Reading a nanobody interface on an IreB family phosphoprotein

The target is an IreB family regulatory phosphoprotein from Bacillota, and the sequence may be one domain of it. The binder is a nanobody, numbered here straight along its chain.

Target sequence: MDLTPQERQVLEVVFTALQERGYDPARQLAHFLVTGEPAYITAHRGARTQAQRLDRVRLVEALVRAYLEPQFRPSSSGNDSPHEGGRAGSG
Starting nanobody: QVQLQESGGGLVQPGGSLRLSCAASGLIYGDNAMSWYRQAPGKERELVATTNNRSSSTQYADSVKGRFTISRDNAKNTVSLQMNSLKPEDTAVYYCNLEVLPGPSGGDYWGQGTQVTVSS

Computed backbone of the complex, before any changes:
């Protein structure tokens, strides 16, 4: 489950705006994603408005899957072929 | 409620220096950025320098890099702008800004401004 092009674009705007004002963007985004409160996102460069375009549940699901699913796959690194049609890492 | 008071503006010759100061009254909790903006007659307000209470990061407009230094004293809730090698182009009203996240108490706060005039 990958991020959509729109999600990537919005995250870039939000992340860079937060960074430009000296915030920790990951901290502020985490608070926003958990609470839904747009006031965690700077108004700078319209980032607060852009952040509100995100489907927060979809975004969090995509991020969790991207980070955790590769770590808990039972197969070894990308050269192994599982017997079942799972996704093996490819070189 | 947070209030900001700027000081340190004035008249200076080209090449001179000034130090602006901004004191915030009231309680400030959470992540916040203190910034200096300026507005010259007939121009839009522009960001000059910013610093953040948690990261100590600083950023500057290209036009002032190497000449201006922003610093912050968290114990006094004060931000300063040391302005060296001043040019006539630096003439403007300088505004202190505080952004506190989250809002709405974390909205933008602005001072009344202090005039800086660099006359040749």
């Amino acid at each position: 489950m990958d991020l959509t092009p729109q999600e990537r674009q919005v995250l870039e705007v939000v992340f860079t705006a937060l960074q430009e004002r000296g915030y920790d963007p990951a901290r502020q985004l985490a608070h926003f994603l958990v609470t839904g409160e747009p006031a965690y996102i700077t108004a700078h460069r319209g980032a607060r408005t852009q952040a509100q375009r995100l489907d927060r549940v979809r975004l969090v699901e995509a991020l969790v899957r991207a980070y955790l699913e590769p770590q808990f796959r039972p197969s070894s690194s990308g050269n192994d072929s599982p017997h079942e049609g799972g996704r093996a890492g490819s070189g | 409620q947070v209030q900001l008071q700027e000081s340190g503006g004035g008249l200076v010759q080209p090449g001179g220096s000034l130090r602006l100061s901004c004191a915030a009254s009231g309680l400030i909790y959470g992540d916040n950025a203190m910034s200096w903006y300026r507005q010259a007659p007939g121009k839009e307000r522009e960001l000059v320098a910013t610093t953040n209470n948690r990261s100590s990061s600083t950023q500057y407009a290209d036009s002032v890099k190497g000449r201006f230094t922003i610093s912050r004293d968290n114990a006094k809730n004060t931000v300063s702008l040391q302005m060296n090698s001043l040019k006539p182009e630096d003439t403007a009203v300088y505004y202190c800004n505080l952004e506190v996240l989250p809002g709405p108490s974390g909205g933008d706060y602005w001072g009344q401004g202090t005039q800086v005039t660099v006359s040749s």

Structures and effects on binding are all computed here; none comes from an experiment.

The site on the target combines helix residues, among them Arg21, Arg27, Gln28 and Tyr40, with loop residues Gly22, Tyr23 and Ile41 to His44. It offers positive charge, aromatic and greasy surface, and exposed backbone. In the starting model, the binder's Glu99 pairs with target Arg21 and also reaches Tyr23, Thr42 and Ala43. Its Leu101 lies against Tyr23, Tyr40, Ile41 and Thr42. Around them, binder Asn52 and Ser55 hydrogen-bond to the backbone of target Gly22.

Each mutant below is compared with the parent, the best design so far.

1. Can you tell me whether changing serine 55 to asparagine and leucine 101 to glutamine improves or worsens binding to the target? Ser55, in CDR2, hydrogen-bonds to the backbone of target Gly22. Leu101, in CDR3, packs against Tyr23, Tyr40, Ile41 and Thr42. Result: Worsens it, by prediction, and the parent stays. The mutant's pose is too uncertain to read new contacts. Polar glutamine probably suits that greasy surface less well than leucine, but the two changes are not separated.

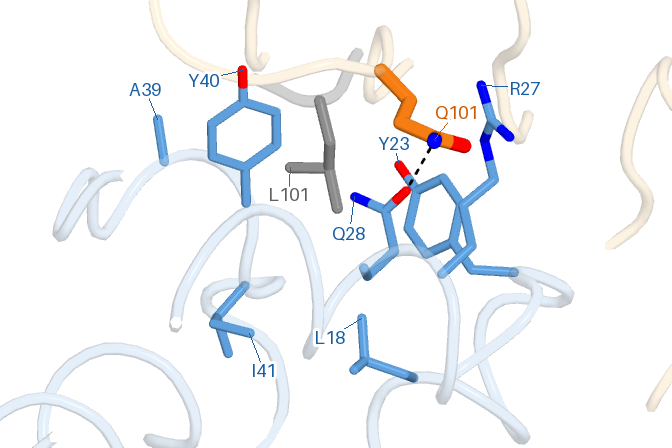
Leucine 101 to glutamine, old side chain gray, new one orange and target residues blue, including Tyr23, Tyr40 and Ile41. The close-ups each come from a single predicted structure, whose polar contacts are dashed; the discussion ignores those that don't recur across predictions.

2. Is glycine 103 to proline likely to be harmful to binding? Gly103 sits in CDR3 and only grazes target Ala39. Result: No, likely neutral, so the parent is kept. Pro103 now rests on target Tyr40. The extra contact is apparently not enough by itself to shift the prediction.

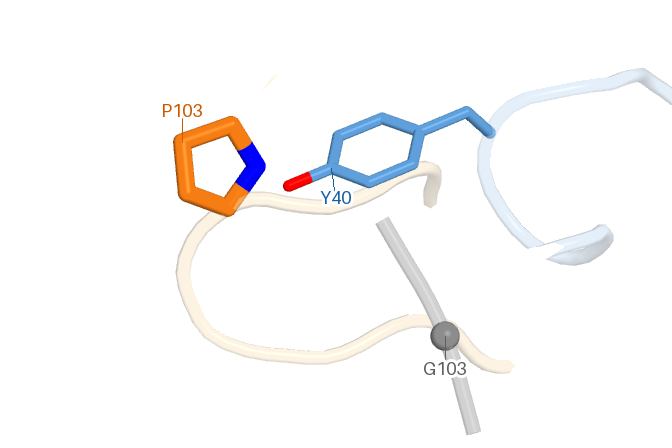
Glycine 103 to proline beside target Tyr40, with the old binder laid onto the new pose.

3. Is the mutant with proline 102 to glycine and glycine 103 to proline predicted to be the better binder here? In the parent, Pro102 packs on target Ala39 and Tyr40, while Gly103 has little contact. Result: Yes, predicted better, and it becomes the parent. Gly102 forms a backbone-to-backbone hydrogen bond with Ala39, and Pro103 packs on Tyr40. Since proline 103 alone looked neutral, glycine 102 seems to matter, perhaps because proline has no backbone N-H to offer.

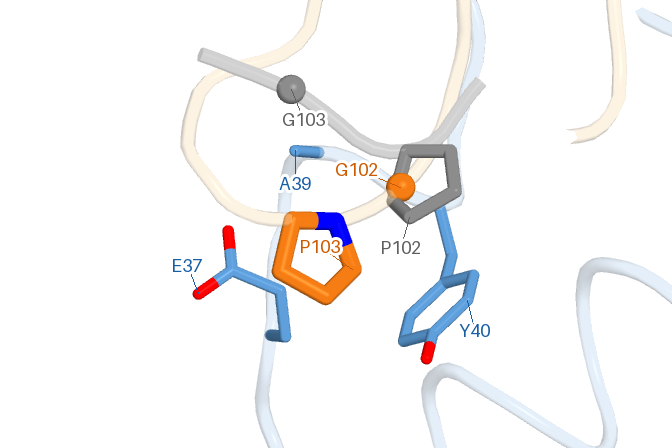
Proline 102 to glycine and glycine 103 to proline, with target Glu37, Ala39 and Tyr40.

4. Can you tell me whether alanine 33 to methionine improves or worsens binding to the target? Ala33 is a small CDR1 residue resting on target Tyr23. Result: Worsens it, with a large predicted drop; the parent stays. No reliable pose emerges, so the new contacts are unknown. Methionine's greater bulk is a plausible cause.

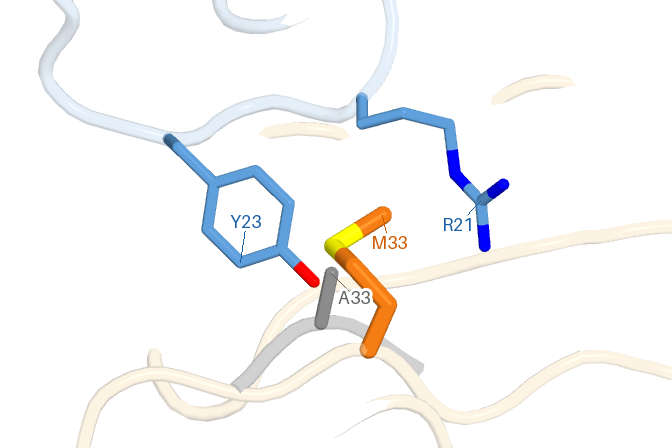
Alanine 33 to methionine near target Arg21 and Tyr23.

5. Is changing aspartate 31 to arginine together with asparagine 52 to phenylalanine likely to be harmful to binding? Asp31, in CDR1, forms a salt bridge with target Arg27. Asn52, in CDR2, packs on Gly22 and Tyr23. Result: Yes, likely very harmful, and the parent is retained. The mutant's contacts cannot be read with confidence. Arginine 31 would swap an attractive charge for a repulsive one near Arg27, which may contribute, though phenylalanine 52 could share the blame.

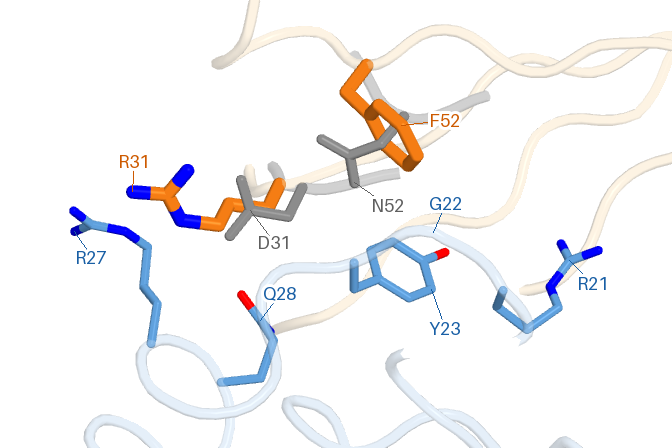
Aspartate 31 to arginine and asparagine 52 to phenylalanine, with target residues including Arg21, Tyr23 and Arg27.

6. Is the asparagine 53 to tyrosine mutant predicted to be the better binder here? Asn53 is in CDR2 and makes no lasting contact with the target. Result: Yes, predicted better, and it is the new parent. Tyr53 makes no lasting contact either. Nearby, Asn52 gains a hydrogen bond to the backbone of target Arg21, while Ala33 loses its packing on Tyr23. Any benefit is therefore indirect, and the contacts do not settle its cause.

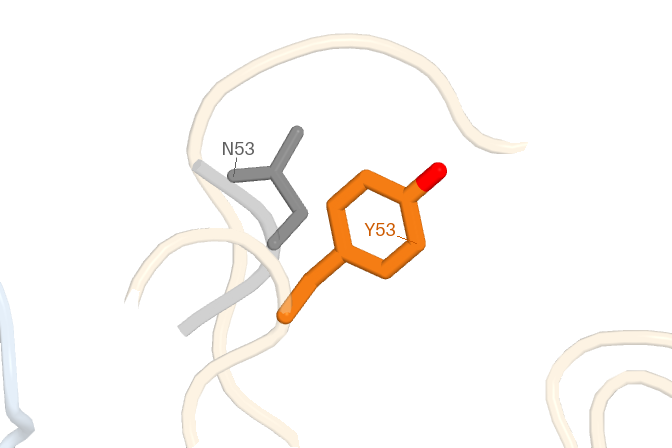
Asparagine 53 to tyrosine, with no target residue close enough to be drawn.

7. Can you tell me whether tyrosine 29 to serine improves or worsens binding to the target? Tyr29 belongs to CDR1 and has no stable target contact. Result: Neither; it is predicted neutral, and the parent stays. Ser29 also stays clear of the target, although Pro103 now packs on target Glu37. A residue so far from the target probably has little direct influence.

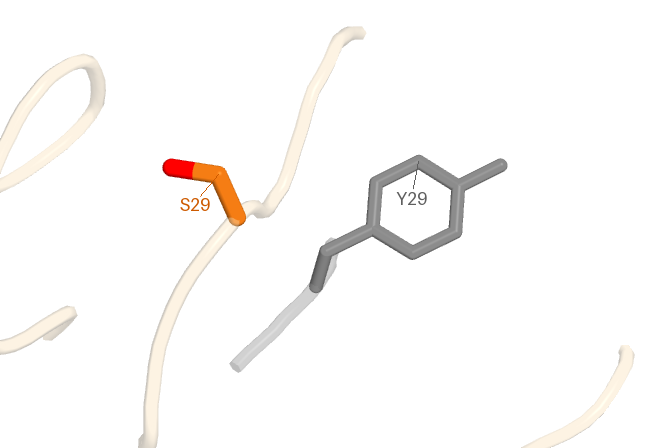
Tyrosine 29 to serine, with no target residue near enough to be drawn.

8. Is serine 35 to tyrosine likely to be harmful to binding? Ser35, in CDR1, hydrogen-bonds to target Arg21. Result: Yes, likely very harmful, so the parent is unchanged. Tyr35 packs on Arg21 but loses the hydrogen bond. The much larger side chain may also crowd the interface.

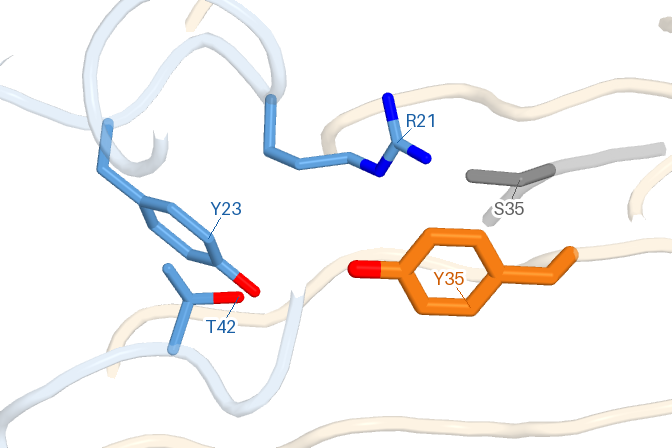
Serine 35 to tyrosine, with target Arg21, Tyr23 and Thr42.

9. Is the mutant with asparagine 32 to tyrosine and leucine 101 to methionine predicted to be the better binder here? Asn32, in CDR1, just brushes target Tyr23. Leu101 packs on Tyr23, Gln28, Tyr40, Ile41 and Thr42. Result: No, predicted far worse; the parent holds. Tyr32 adds little, and Met101 keeps all of leucine's partners except Gln28. Binder Tyr37 gains contact with His44, but Asp31 loses its packing on Tyr23 and Asn52 its bond to the Arg21 backbone. These mixed shifts do not clearly explain so large a drop.

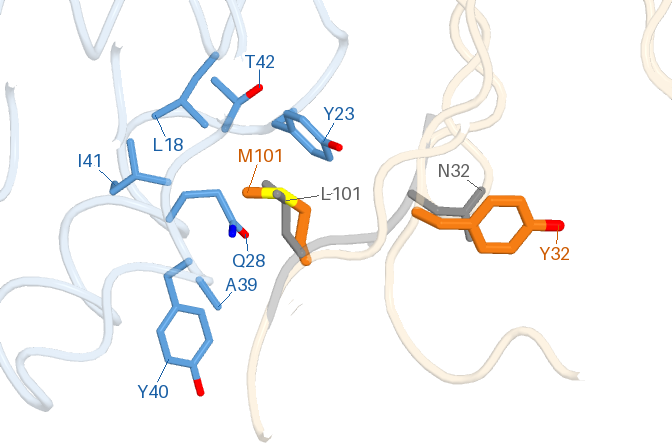
Asparagine 32 to tyrosine and leucine 101 to methionine, with target residues including Tyr23, Gln28 and Tyr40.

10. Can you tell me whether asparagine 52 to glutamate with glutamate 99 to tryptophan improves or worsens binding to the target? Asn52 hydrogen-bonds to the backbone of target Arg21 and Gly22. Glu99, in CDR3, forms a salt bridge with Arg21 and hydrogen-bonds to Tyr23, Thr42 and the backbone of Ala43. Result: Worsens it, by a large predicted margin, and the parent remains. The new pose is not dependable. Tryptophan cannot supply glutamate's negative charge, a likely but unisolated cause.

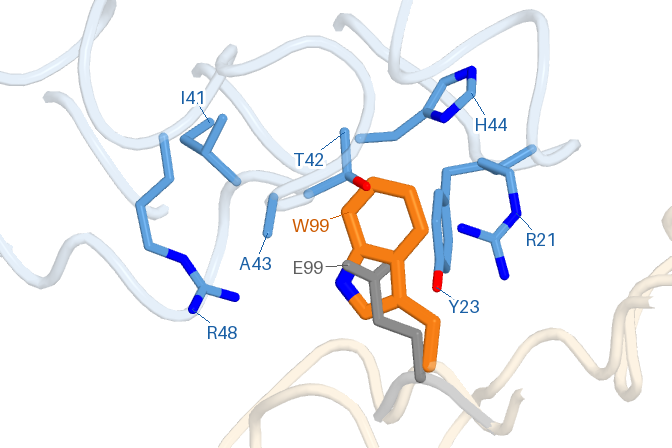
Glutamate 99 to tryptophan laid onto the earlier design's pose, with target residues including Arg21, Tyr23 and Thr42.

11. Is changing proline 103 to glycine and glycine 106 to aspartate likely to be harmful to binding? Pro103 packs on target Tyr40; Gly106, also in CDR3, lightly touches Ala39. Result: Yes, likely harmful, so the parent is kept. Gly103 loses most of its hold on Tyr40. Asp106 packs on Ala39 but lies near target Glu37, where two negative charges probably repel. The pair leaves each change's share unknown.

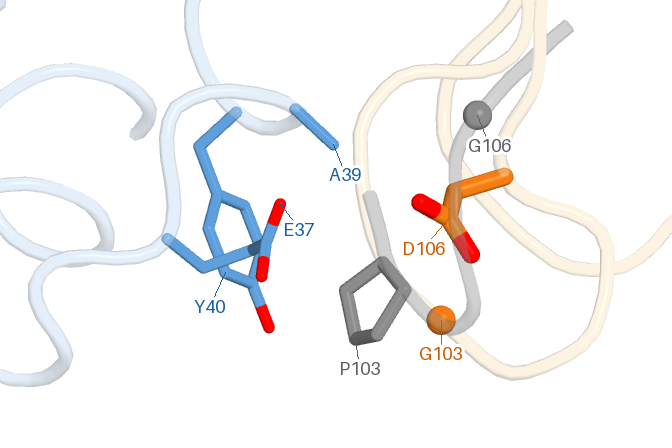
Proline 103 to glycine and glycine 106 to aspartate, with target Glu37, Ala39 and Tyr40.

12. Is the mutant with serine 55 to arginine and leucine 101 to valine predicted to be the better binder here? Ser55 hydrogen-bonds to the Gly22 backbone, and Leu101 spans Tyr23, Gln28, Tyr40, Ile41 and Thr42. Result: No, predicted worse; the parent stays. Arg55 gains a salt bridge with target Asp24, but Val101 reaches only Tyr23 and Tyr40, and Asn52 loses its bond to the Arg21 backbone. Valine's shorter side chain may cost more than the new charge pair returns.

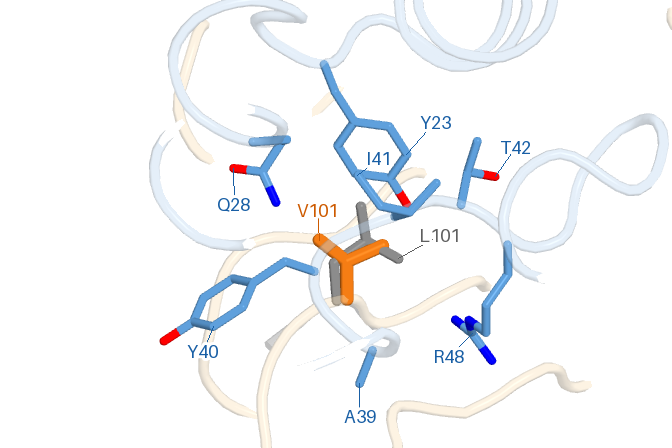
Leucine 101 to valine, with target residues including Tyr23, Gln28, Tyr40 and Ile41.

13. Can you tell me whether tyrosine 29 to serine with glycine 106 to alanine improves or worsens binding to the target? Tyr29 has no stable target contact, and Gly106 barely meets Ala39. Result: Improves it, by prediction, and this mutant becomes the parent. Neither new residue adds a firm contact, though Pro103 again packs on Glu37. Serine 29 alone looked neutral, so alanine 106 may matter, but the contacts do not show how.

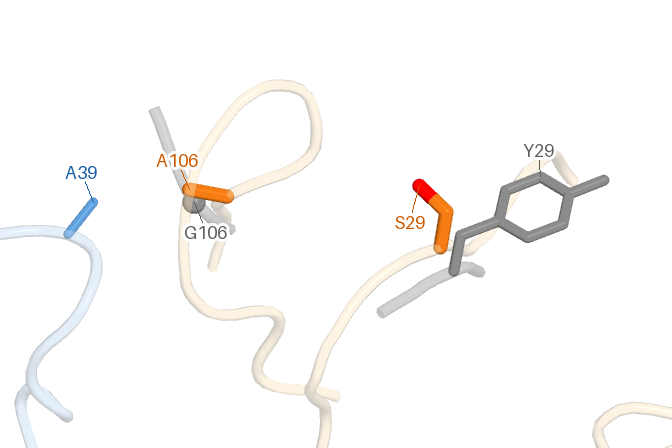
Tyrosine 29 to serine and glycine 106 to alanine, with target Ala39.

14. Is aspartate 31 to glycine likely to be harmful to binding? Asp31 packs on target Tyr23 and forms a salt bridge with Arg27. Result: Yes, likely very harmful; the parent is unchanged. Gly31 merely grazes Tyr23 and Gln28. Asn52 loses its bond to the Arg21 backbone, and Ser55 its bond to the Gly22 backbone. Losing the negative charge opposite Arg27 is a likely reason.

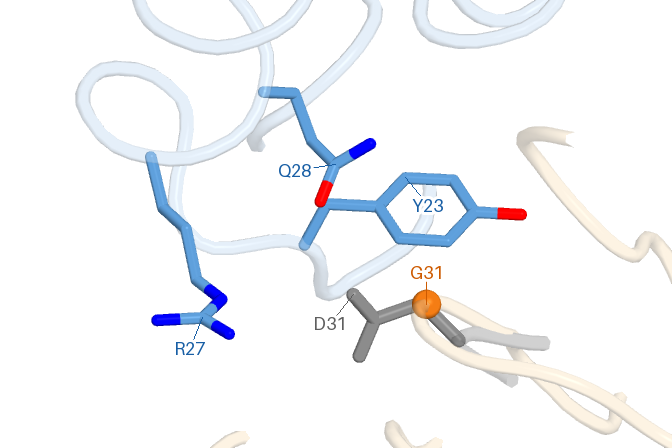
Aspartate 31 to glycine, with target Tyr23, Arg27 and Gln28.

15. Is the mutant with serine 35 to threonine and asparagine 52 to serine predicted to be the better binder here? Ser35 now only skims target Arg21, while Asn52 hydrogen-bonds to the backbone of Arg21 and Gly22. Result: No, predicted worse, and the parent stays. Thr35 touches Arg21 as lightly as before. Ser52 keeps the Gly22 bond but not the Arg21 one, and Glu99 gains a salt bridge with Arg21. The lost hydrogen bond may contribute, though threonine 35 is not ruled out.

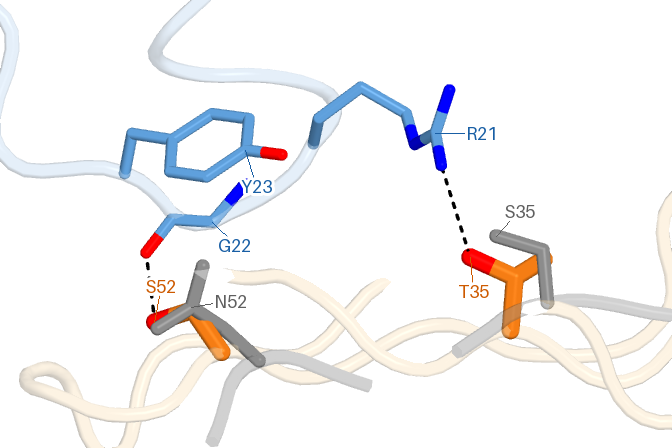
Serine 35 to threonine and asparagine 52 to serine, with target Arg21, Gly22 and Tyr23.

16. Can you tell me whether glutamate 99 to aspartate improves or worsens binding to the target? Glu99 hydrogen-bonds to target Tyr23, Thr42 and the backbone of Ala43, and packs on Tyr23 and Thr42. Result: Worsens it, with a large predicted loss; the parent remains. Asp99 still bonds to Tyr23 and Thr42, but loses the Ala43 bond and the packing on Thr42. The charge is unchanged, so the shorter side chain is the likely problem.

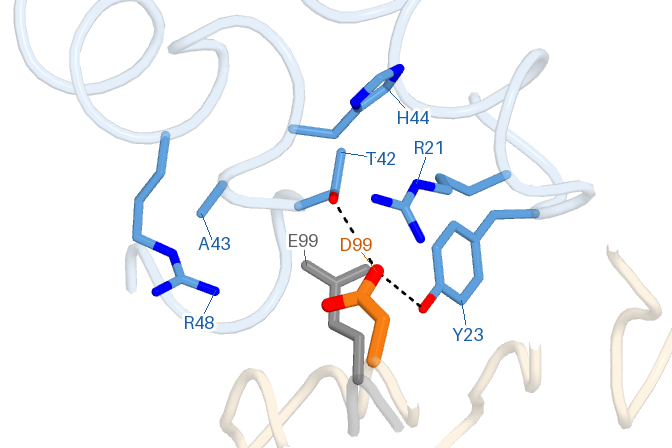
Glutamate 99 to aspartate, with target residues including Tyr23, Thr42 and Ala43.

17. Is changing serine 57 to glycine and leucine 101 to aspartate likely to be harmful to binding? Ser57, in CDR2, barely contacts Gly22; Leu101 packs across Tyr23, Gln28, Tyr40, Ile41 and Thr42. Result: Yes, likely very harmful, so the parent is kept. The binder shifts on the target. Asp101 forms a salt bridge with Arg27 and a hydrogen bond to Gln28, but of leucine's packing only that on Tyr40 survives. A charged side chain probably suits this greasy surface poorly.

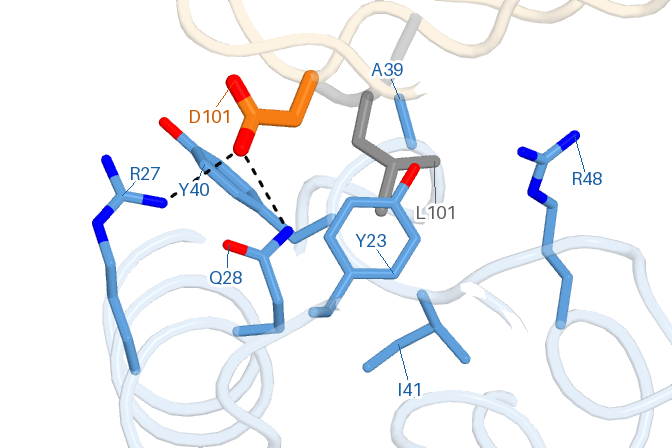
Leucine 101 to aspartate, with target residues including Tyr23, Arg27, Gln28 and Tyr40.

18. Is the mutant with arginine 54 to glycine and leucine 101 to phenylalanine predicted to be the better binder here? Arg54, in CDR2, lies near the like-charged target Arg27, and Leu101 has its usual five partners. Result: No, predicted far worse; the parent stands. Gly54 has no stable contact. Phe101 keeps Tyr23, Gln28 and Tyr40 but loses Ile41 and Thr42, while Asp31 and Asn52 lose contacts nearby. Phenylalanine's bulkier, rigid ring may fit less well, but arginine 54 changed too.

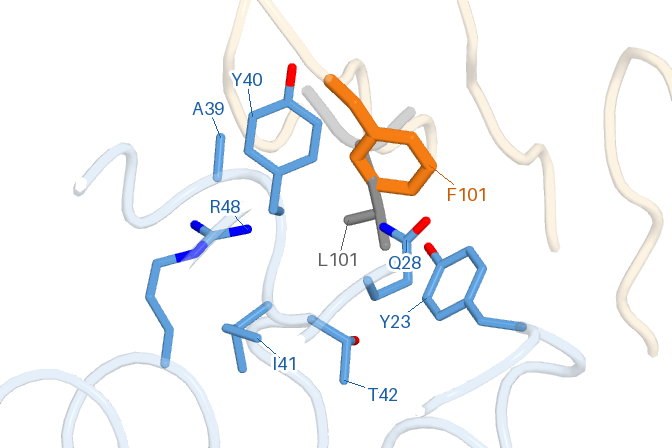
Leucine 101 to phenylalanine, with target residues including Tyr23, Tyr40, Ile41 and Thr42.

19. Can you tell me whether serine 35 to glycine with glutamine 59 to glycine improves or worsens binding to the target? Ser35 hardly touches Arg21. Gln59, in CDR2, hydrogen-bonds to the backbone of target Gln19 and packs on Glu20. Result: Improves it, by prediction, and the mutant is carried forward. Gly59 gives up both contacts, and Gly35 still only skims Arg21. Ala33 now packs on Arg21, and Tyr37 meets His44. Less bulk at 35 may help this rearrangement, though the two changes are not separated.

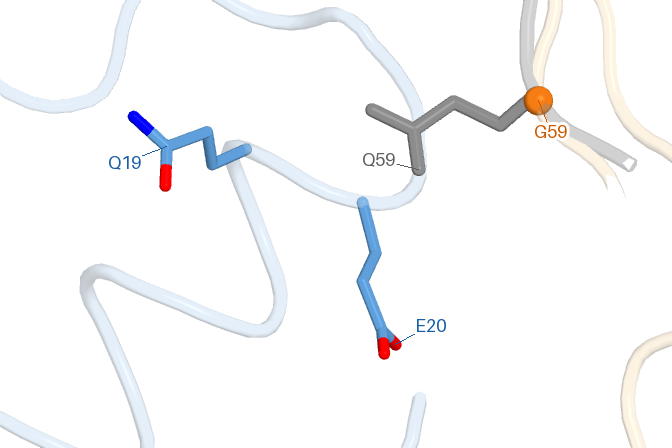
Glutamine 59 to glycine, with target Gln19 and Glu20.

This last mutant is the best design overall, predicted to bind far better than the starting nanobody.

Final nanobody: QVQLQESGGGLVQPGGSLRLSCAASGLISGDNAMGWYRQAPGKERELVATTNYRSSSTGYADSVKGRFTISRDNAKNTVSLQMNSLKPEDTAVYYCNLEVLGPPSAGDYWGQGTQVTVSS

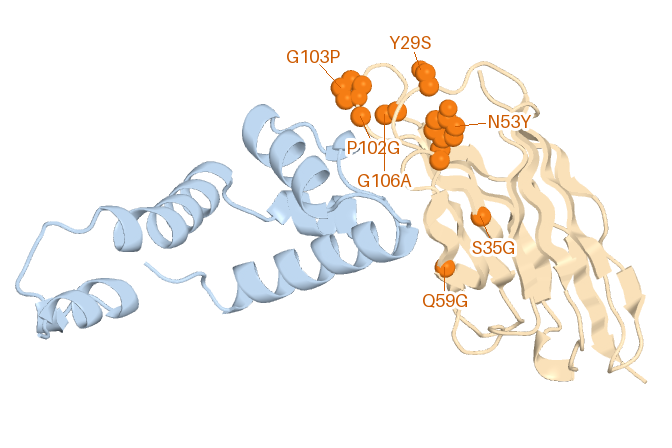
The whole final complex, target pale blue and binder pale orange, with side chains that differ from the start shown as orange spheres.

What this target wants from a binder

The predictions favor a long, negatively charged side chain at 99. Glutamate reaches target Tyr23, Thr42, Ala43 and, in the final model, Arg48; aspartate alone is costly. At 101 they favor leucine, which covers Tyr23, Gln28, Tyr40, Ile41 and Thr42. Glutamine, methionine, valine, aspartate and phenylalanine all fare worse there, though each came with a second change.

Aspartate at 31 suits Arg27 and Tyr23, and its loss is predicted to be very harmful. Asparagine at 52 can bond to the backbone of Arg21 and Gly22; its replacements accompany losses, but never alone. Keep 33 small, and 35 too: tyrosine there looks very harmful, while glycine belongs to a favorable pair.

Near Ala39 and Tyr40, glycine 102 with proline 103 is favored. At 106, alanine appears in a better pair and aspartate, close to Glu37, in a worse one. Tyrosine 53 is favored without touching the target, and glutamine 59 seems dispensable despite its contacts, so counting contacts is not enough.

Avoid bulk at 33 and 35, a shortened acid at 99, and loss of the negative charge at 31. Be wary of replacing leucine 101, even when the newcomer gains a salt bridge.